User: The target is a DUF424 domain-containing protein from Methanosarcinaceae.

Target sequence: MYVKTYKTEKHFMVAACDKELIGQTLKNEKCEIKVNASFYQGEETTEDVLEDLLMRATTANLIGQKAVACAVRCGIVDPNTAIYFDEIPHALYFTL

Starting nanobody sequence: QVQLQESGGGLVQPGSSLRLSCAASGFTFDSYNMHWVRQAPGKGPEWVSIIRGNGKRINYATSVKGRFSISRDNPSKTLYLQMNSLRPEDSAVYYCARDDKGSYYNLKNLGFPYRGQGTQVTVSS

Structure prediction before any mutation:
Amino acid sequence: MYVKTYKTEKHFMVAACDKELIGQTLKNEKCEIKVNASFYQGEETTEDVLEDLLMRATTANLIGQKAVACAVRCGIVDPNTAIYFDEIPHALYFTL
Amino acid sequence: QVQLQESGGGLVQPGSSLRLSCAASGFTFDSYNMHWVRQAPGKGPEWVSIIRGNGKRINYATSVKGRFSISRDNPSKTLYLQMNSLRPEDSAVYYCARDDKGSYYNLKNLGFPYRGQGTQVTVSS
Repeated sequence: MYVKTYKTEKHFMVAACDKELIGQTLKNEKCEIKVNASFYQGEETTEDVLEDLLMRATTANLIGQKAVACAVRCGIVDPNTAIYFDEIPHALYFTL
Repeated sequence: QVQLQESGGGLVQPGSSLRLSCAASGFTFDSYNMHWVRQAPGKGPEWVSIIRGNGKRINYATSVKGRFSISRDNPSKTLYLQMNSLRPEDSAVYYCARDDKGSYYNLKNLGFPYRGQGTQVTVSS
């Protein structure tokens, strides 16, 4: 997986994706999304490291089975609400 | 051998409560995150809830938040789901599942490698 973090004074956002998705355009019947390397591709990460980051996140943007599964295990994403591009889930998290 | 066995299902009226139990054996229970998953006839599986091994992190499907409560008792190796304000839409077979972190599963199909045989919950007017 790739991860890129974005910090401000009030926010900590984690963007993560499965490695193979970088640069792809994913489409379904309703929408399309480009897996933009400038947004998602920071460093390589493991599931454990990503979960630690997600536990501190105020927002998250996740694409791919592995990345979204990390967020489900962290207790921040309901996988039933994910948007699917075939078998590829996309999920967002934000604190209120 | 890893074994999970659900119990506590039944036929109840709308607005009723039920408490499901999942007895675990054959593994170090407190080392694993646990899930509840349900499947209604003719439908795909639906994720319900997660609790982490230490019990400190919990989440619910949007459809059950505020009505269901997941808990665990690590000494007795038992997972629970307290279901309140039951609705006909909650009718399903309920499964407990072990989260094998680092194992493959498909979030769309919820293909957990270890789950029990399930317990039937039927909510009918």

Model: Every structure and outcome here is a computed prediction, with no binding measurements behind it.

User: In the first round, do the binder mutations K56→S and G102→D reduce how well it holds onto the target?

Model: No, the predicted hold is unaffected. Position 56, in CDR2, has no stable target contact as lysine or serine. In CDR3, G102 only grazes target E47, and the aspartate finds no lasting partner. The starting design remains the running best.

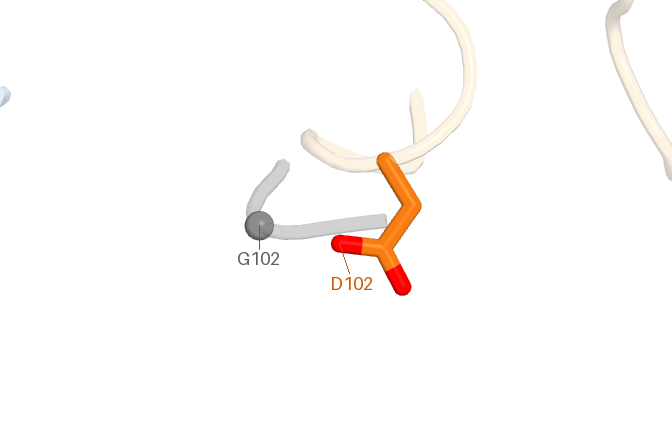
G102→D, with the old binder overlaid on the new pose and no target residue near enough to draw; close-ups show old side chains in gray, new ones in orange and target residues in blue. These views use one predicted model apiece and draw its polar contacts as dashes; only those that persist from model to model count as bonds in the text.

User: Consider D99→G in CDR3. Does it raise, lower or preserve binding?

Model: It preserves predicted binding. The binder loses D99's packing against target R73, along with polar links to target D48, D78 and E87. New contacts from CDR1 and CDR2 to target R73, C74 and G75 may compensate. The mutation is not kept.

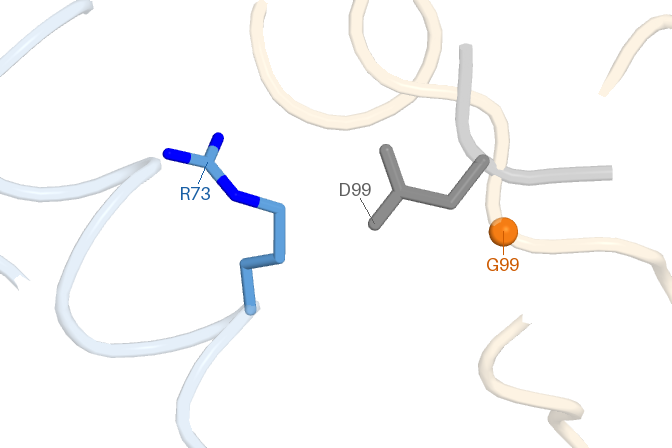
D99→G beside target R73.

User: True or false: relative to the running best, Y105→F with L107→F in CDR3 would favor binding.

Model: False; modelled binding is about the same, and neither is kept. Position 105 only skims the target either way. L107 packs against target V68 and A69 and hydrogen-bonds to Q65 through its backbone, whereas F107 lies against target A69, V72 and P79. Binder Y104 picks up Q65, so the changes may roughly cancel.

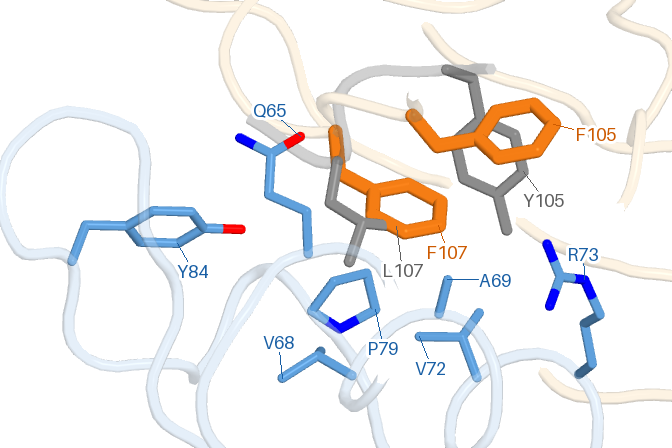
Y105→F and L107→F with target Q65, V68, A69, V72 and P79.

User: Is binding lower or higher after I58→T in CDR2?

Model: Higher, in the prediction. Both isoleucine and the smaller, more polar threonine only brush target G75, so the contacts do not explain the gain. T58 joins the running best.

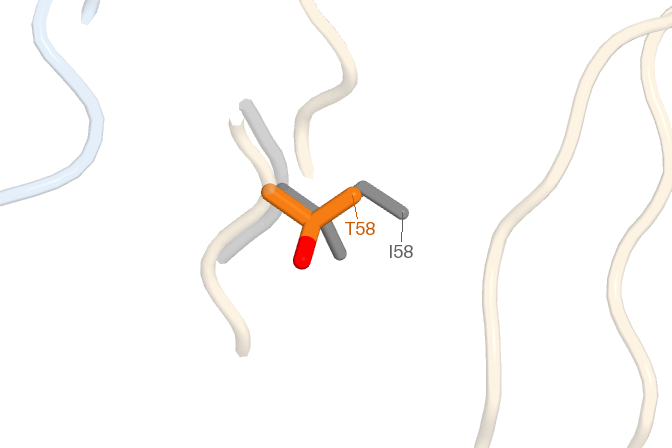
I58→T, with no target residue close enough to show.

User: Suppose N33→Y were present in CDR1. Would this become a poorer binder?

Model: No, it is predicted to be a better one. N33 hardly reaches target R73, while tyrosine packs against it, plausibly because a broad ring suits arginine's long side chain. Binder N59 also gains hydrogen bonds to the target backbone at V72 and V77, although binder R52 loses its bonds to target E51 and R73. Y33 is carried forward.

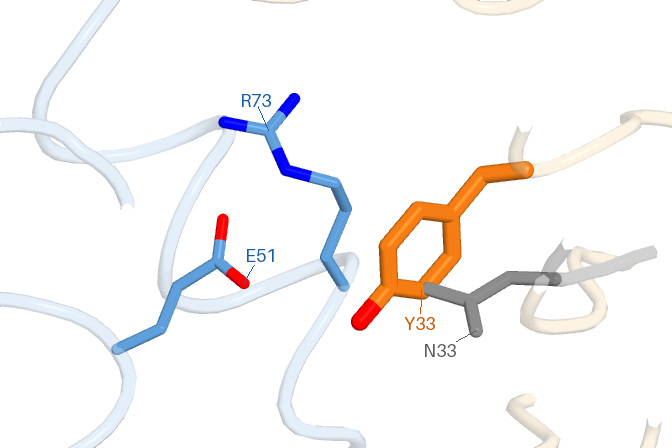
N33→Y with target E51 and R73.

User: Do L107→Y and K108→I, both in CDR3, loosen the binder's hold?

Model: Yes, the computed hold is reduced. L107 nestles among target Q65, V68, A69 and P79, but tyrosine merely grazes A69. I108 still rests on target Y84, yet cannot make lysine's hydrogen bond to the target's D86 backbone. Either loss could be responsible, and both mutations are dropped.

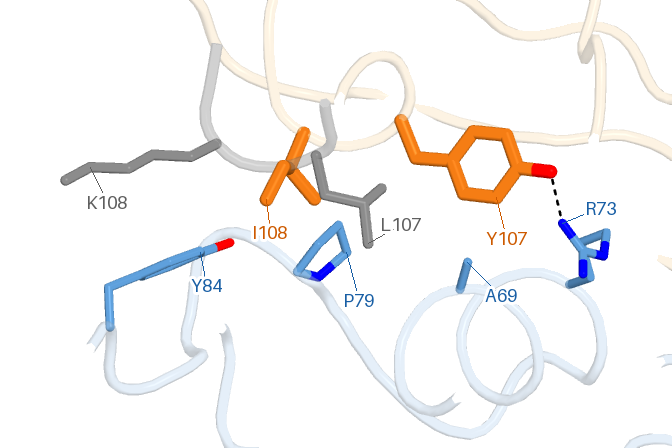
L107→Y and K108→I near target A69, R73, P79 and Y84, with the old binder overlaid on the new pose.

User: Consider D99→E with K108→Y. Does the pair raise, lower or preserve binding?

Model: It lowers predicted binding. Binder D99 by now forms a salt bridge with target R73, which glutamate retains. Y108 trades the bond to target D86 for contacts with Q65, V68, A69 and P89, while binder K101 loses its salt bridges to target D48 and E51. The added contacts may not repay those losses. Neither mutation is kept.

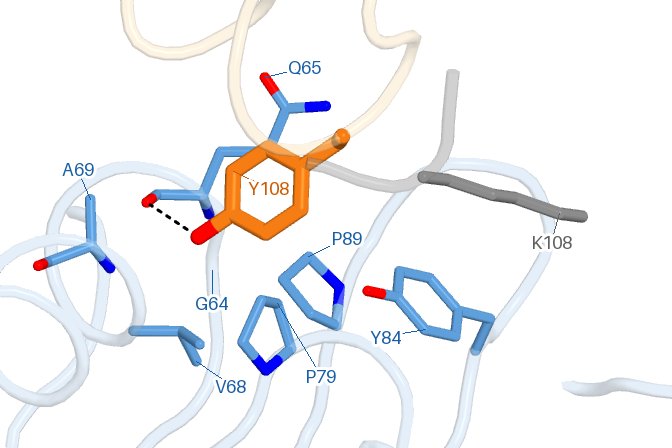
K108→Y among target Q65, V68, A69, Y84 and P89.

User: True or false: N106→S in CDR3 would favor binding over the running best.

Model: False; binding is expected to be unaffected. Asparagine both packs against and hydrogen-bonds to target E87. The shorter serine keeps only the hydrogen bond, suggesting that the packing adds little. N106 stays.

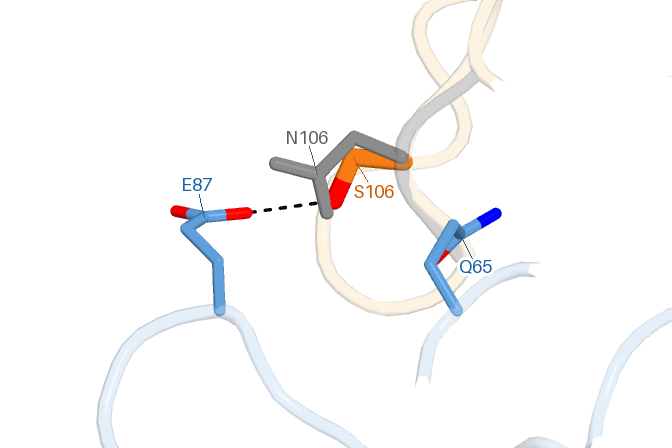
N106→S with target Q65 and E87.

User: Is binding lower or higher after Y105→G?

Model: Neither; the prediction is essentially the same. In the running best, Y105 hydrogen-bonds to target R73 and, through its backbone, to target Q65. Glycine gives up both bonds, though neighboring Y104 settles against target A69 and may offset this. The mutation is not adopted.

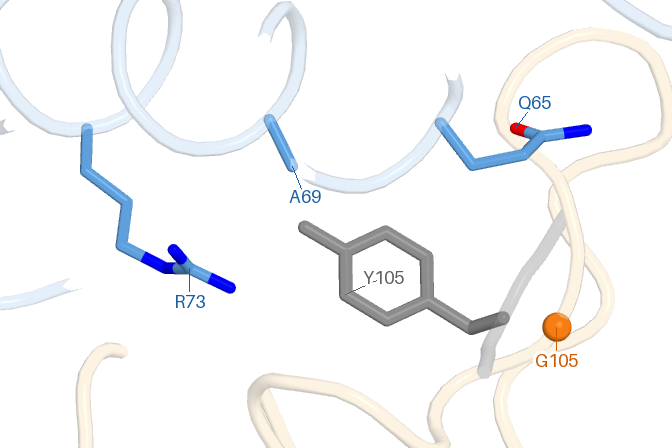
Y105→G with target Q65, A69 and R73.

User: Suppose this round brings R57→N in CDR2 together with Y105→F. Would the binder be poorer?

Model: No, it is modelled as about as good as before. N57 loses arginine's salt bridge to target E51 and its packing against M55 and C74. F105 exchanges tyrosine's hydrogen bonds for nonpolar contact with target A69. The old contacts look replaceable, at least in this combination, and the running best stands.

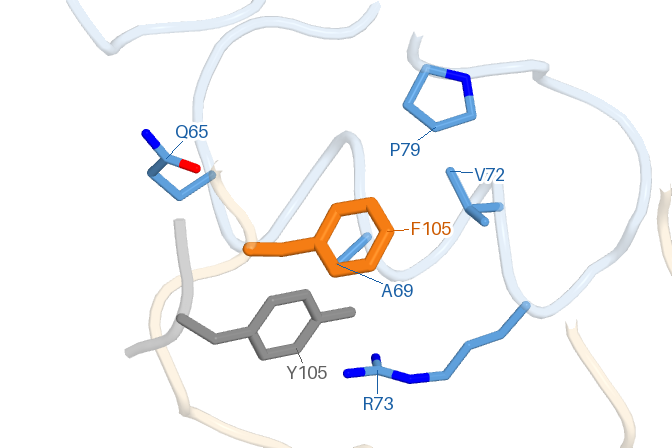
Y105→F with target Q65, A69, V72, R73 and P79.

User: Do N54→D in CDR2 and G111→D in CDR3 weaken the hold on the target?

Model: No, the predicted hold becomes firmer. Neither position makes a lasting target contact before or after, so the contacts offer no explanation. Both mutations add negative charge, but neither can be credited alone. Both enter the running best.

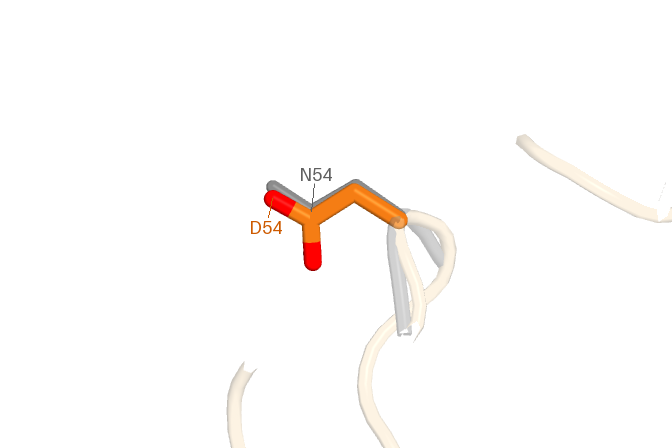
N54→D, with no target residue within drawing range.

User: Consider G102→A with K108→E. Is binding raised, lowered or preserved?

Model: Lowered, by the prediction. Alanine loses glycine's backbone hydrogen bond to target E47. E108 keeps target Y84 but loses D86 and E87, acidic residues likely to repel it. Binder K101 also loses its salt bridge to target E51. The two mutations' effects cannot be separated, and both are discarded.

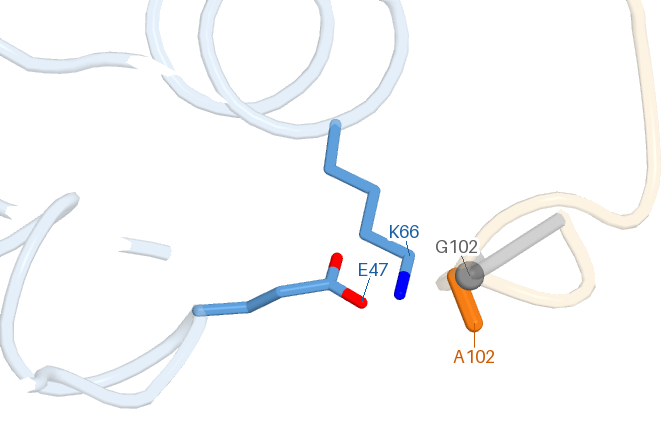
G102→A with target E47 and K66.

User: True or false: relative to the running best, D99→A with K101→R in CDR3 would favor binding.

Model: False; the pair is predicted to disfavor binding by a large margin. D99 pairs with target R73, and K101 with target D48 and E51, but neither replacement holds any stable contact. Binder Y105 loses its hydrogen bonds too. Arginine retains the positive charge, so charge at 101 alone seems insufficient to maintain this network. Neither is kept.

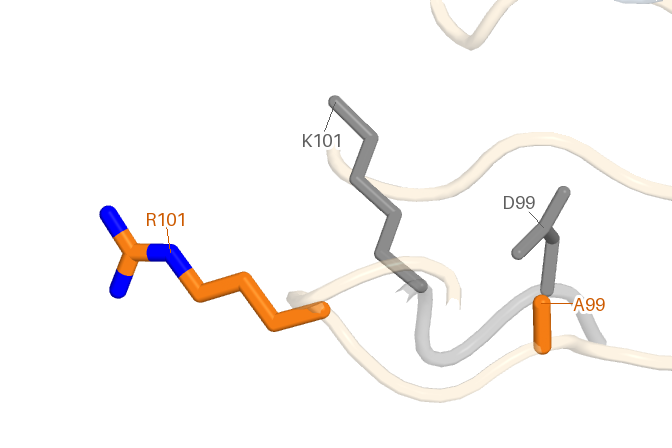
D99→A and K101→R, with the old binder overlaid on the new pose and no target residue near enough to draw.

User: Is binding lower or higher after N59→G in CDR2 together with K108→E?

Model: Lower, as modelled. Glycine has no side-chain amide to bond with the target backbone at V72 and V77, and E108 again loses target D86 and E87. Since K108→E appears only in pairs, the cost of losing N59 is uncertain. The running best is unchanged.

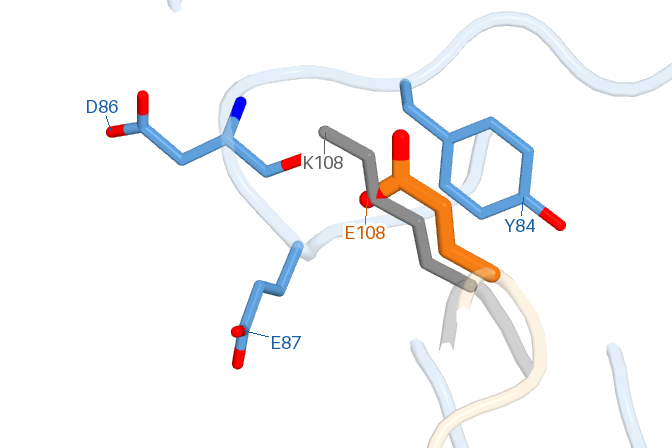
K108→E with target Y84, D86 and E87.

User: Suppose K108→V were present alone. Would this be a poorer binder?

Model: Yes, it is expected to be poorer. Valine still packs against target Y84 and E87 but lacks the amine that bonds to the D86 backbone. Every replacement tried at 108 loses that bond, which suggests it matters. Nearby, binder Y105 loses its bond to target Q65, and binder L107 its packing against target A69. K108 stays.

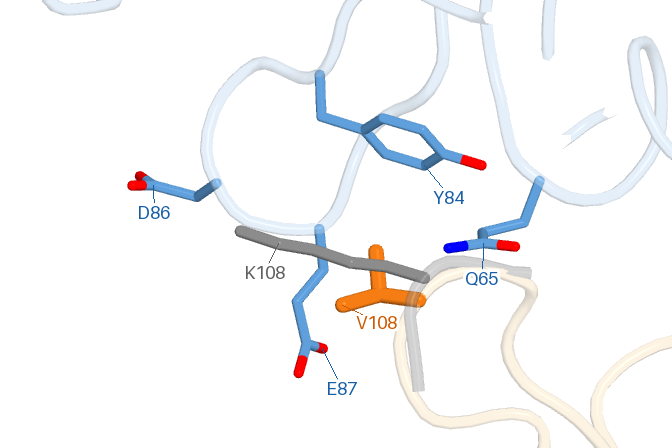
K108→V with target Q65, Y84, D86 and E87.

User: Does S103→G in CDR3 reduce how well the binder holds on?

Model: No, the computed hold is unaffected. Serine and glycine both make only glancing contact with target K66, so the hydroxyl appears to contribute little. S103 is retained.

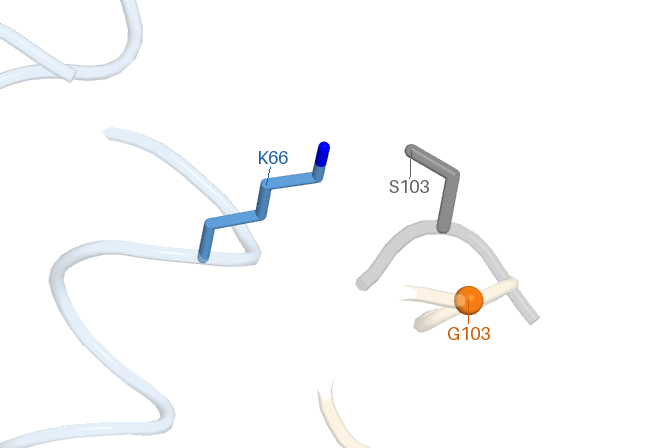
S103→G beside target K66.

User: Which design is best overall, and what does this target want from a binder?

Model: The best design carries N33→Y, N54→D, I58→T and G111→D. Its predicted binding is far better than the starting design's, and its interface is modelled with confidence.

Final sequence: QVQLQESGGGLVQPGSSLRLSCAASGFTFDSYYMHWVRQAPGKGPEWVSIIRGDGKRTNYATSVKGRFSISRDNPSKTLYLQMNSLRPEDSAVYYCARDDKGSYYNLKNLDFPYRGQGTQVTVSS

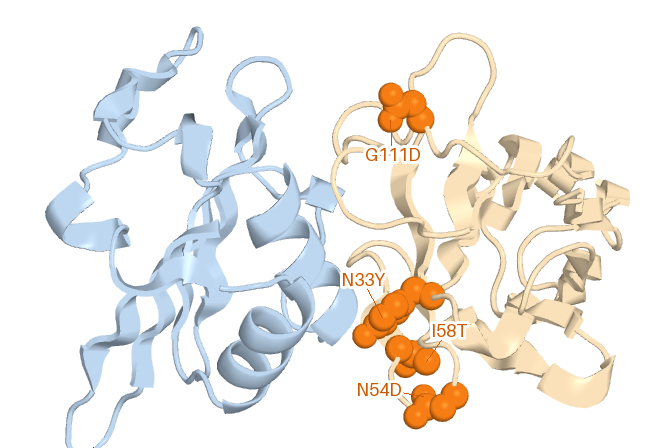
The whole final complex, with the target pale blue, the binder pale orange and the side chains that differ from the start as orange spheres.

The predictions favor a binder that surrounds target R73, with a tyrosine ring at 33 and packing from I50. Next to these, they favor matched charges: an acid at binder 99 for target R73 and a lysine at 101 for target D48 and E51. Removing D99 is tolerated in the starting design, before its salt bridge forms, but the later D99→A with K101→R gives the largest predicted loss.

Further along CDR3, they favor leucine at 107 against target V68, A69 and P79, and lysine at 108, whose chain lies on target Y84 while its amine reaches the D86 backbone. Binder N59 bonds to the target backbone, and framework W47 and T62 meet the region around target D78, though none of these is tested alone. The gains from T58 and the D54 and D111 pair come without clear contacts.

Binder positions 103, 105 and 106 tolerate smaller side chains. The changes to avoid, on these predictions, are disrupting the salt bridges at 99 and 101 and putting a nonpolar, aromatic or acidic residue at 108, where only valine is tried in isolation.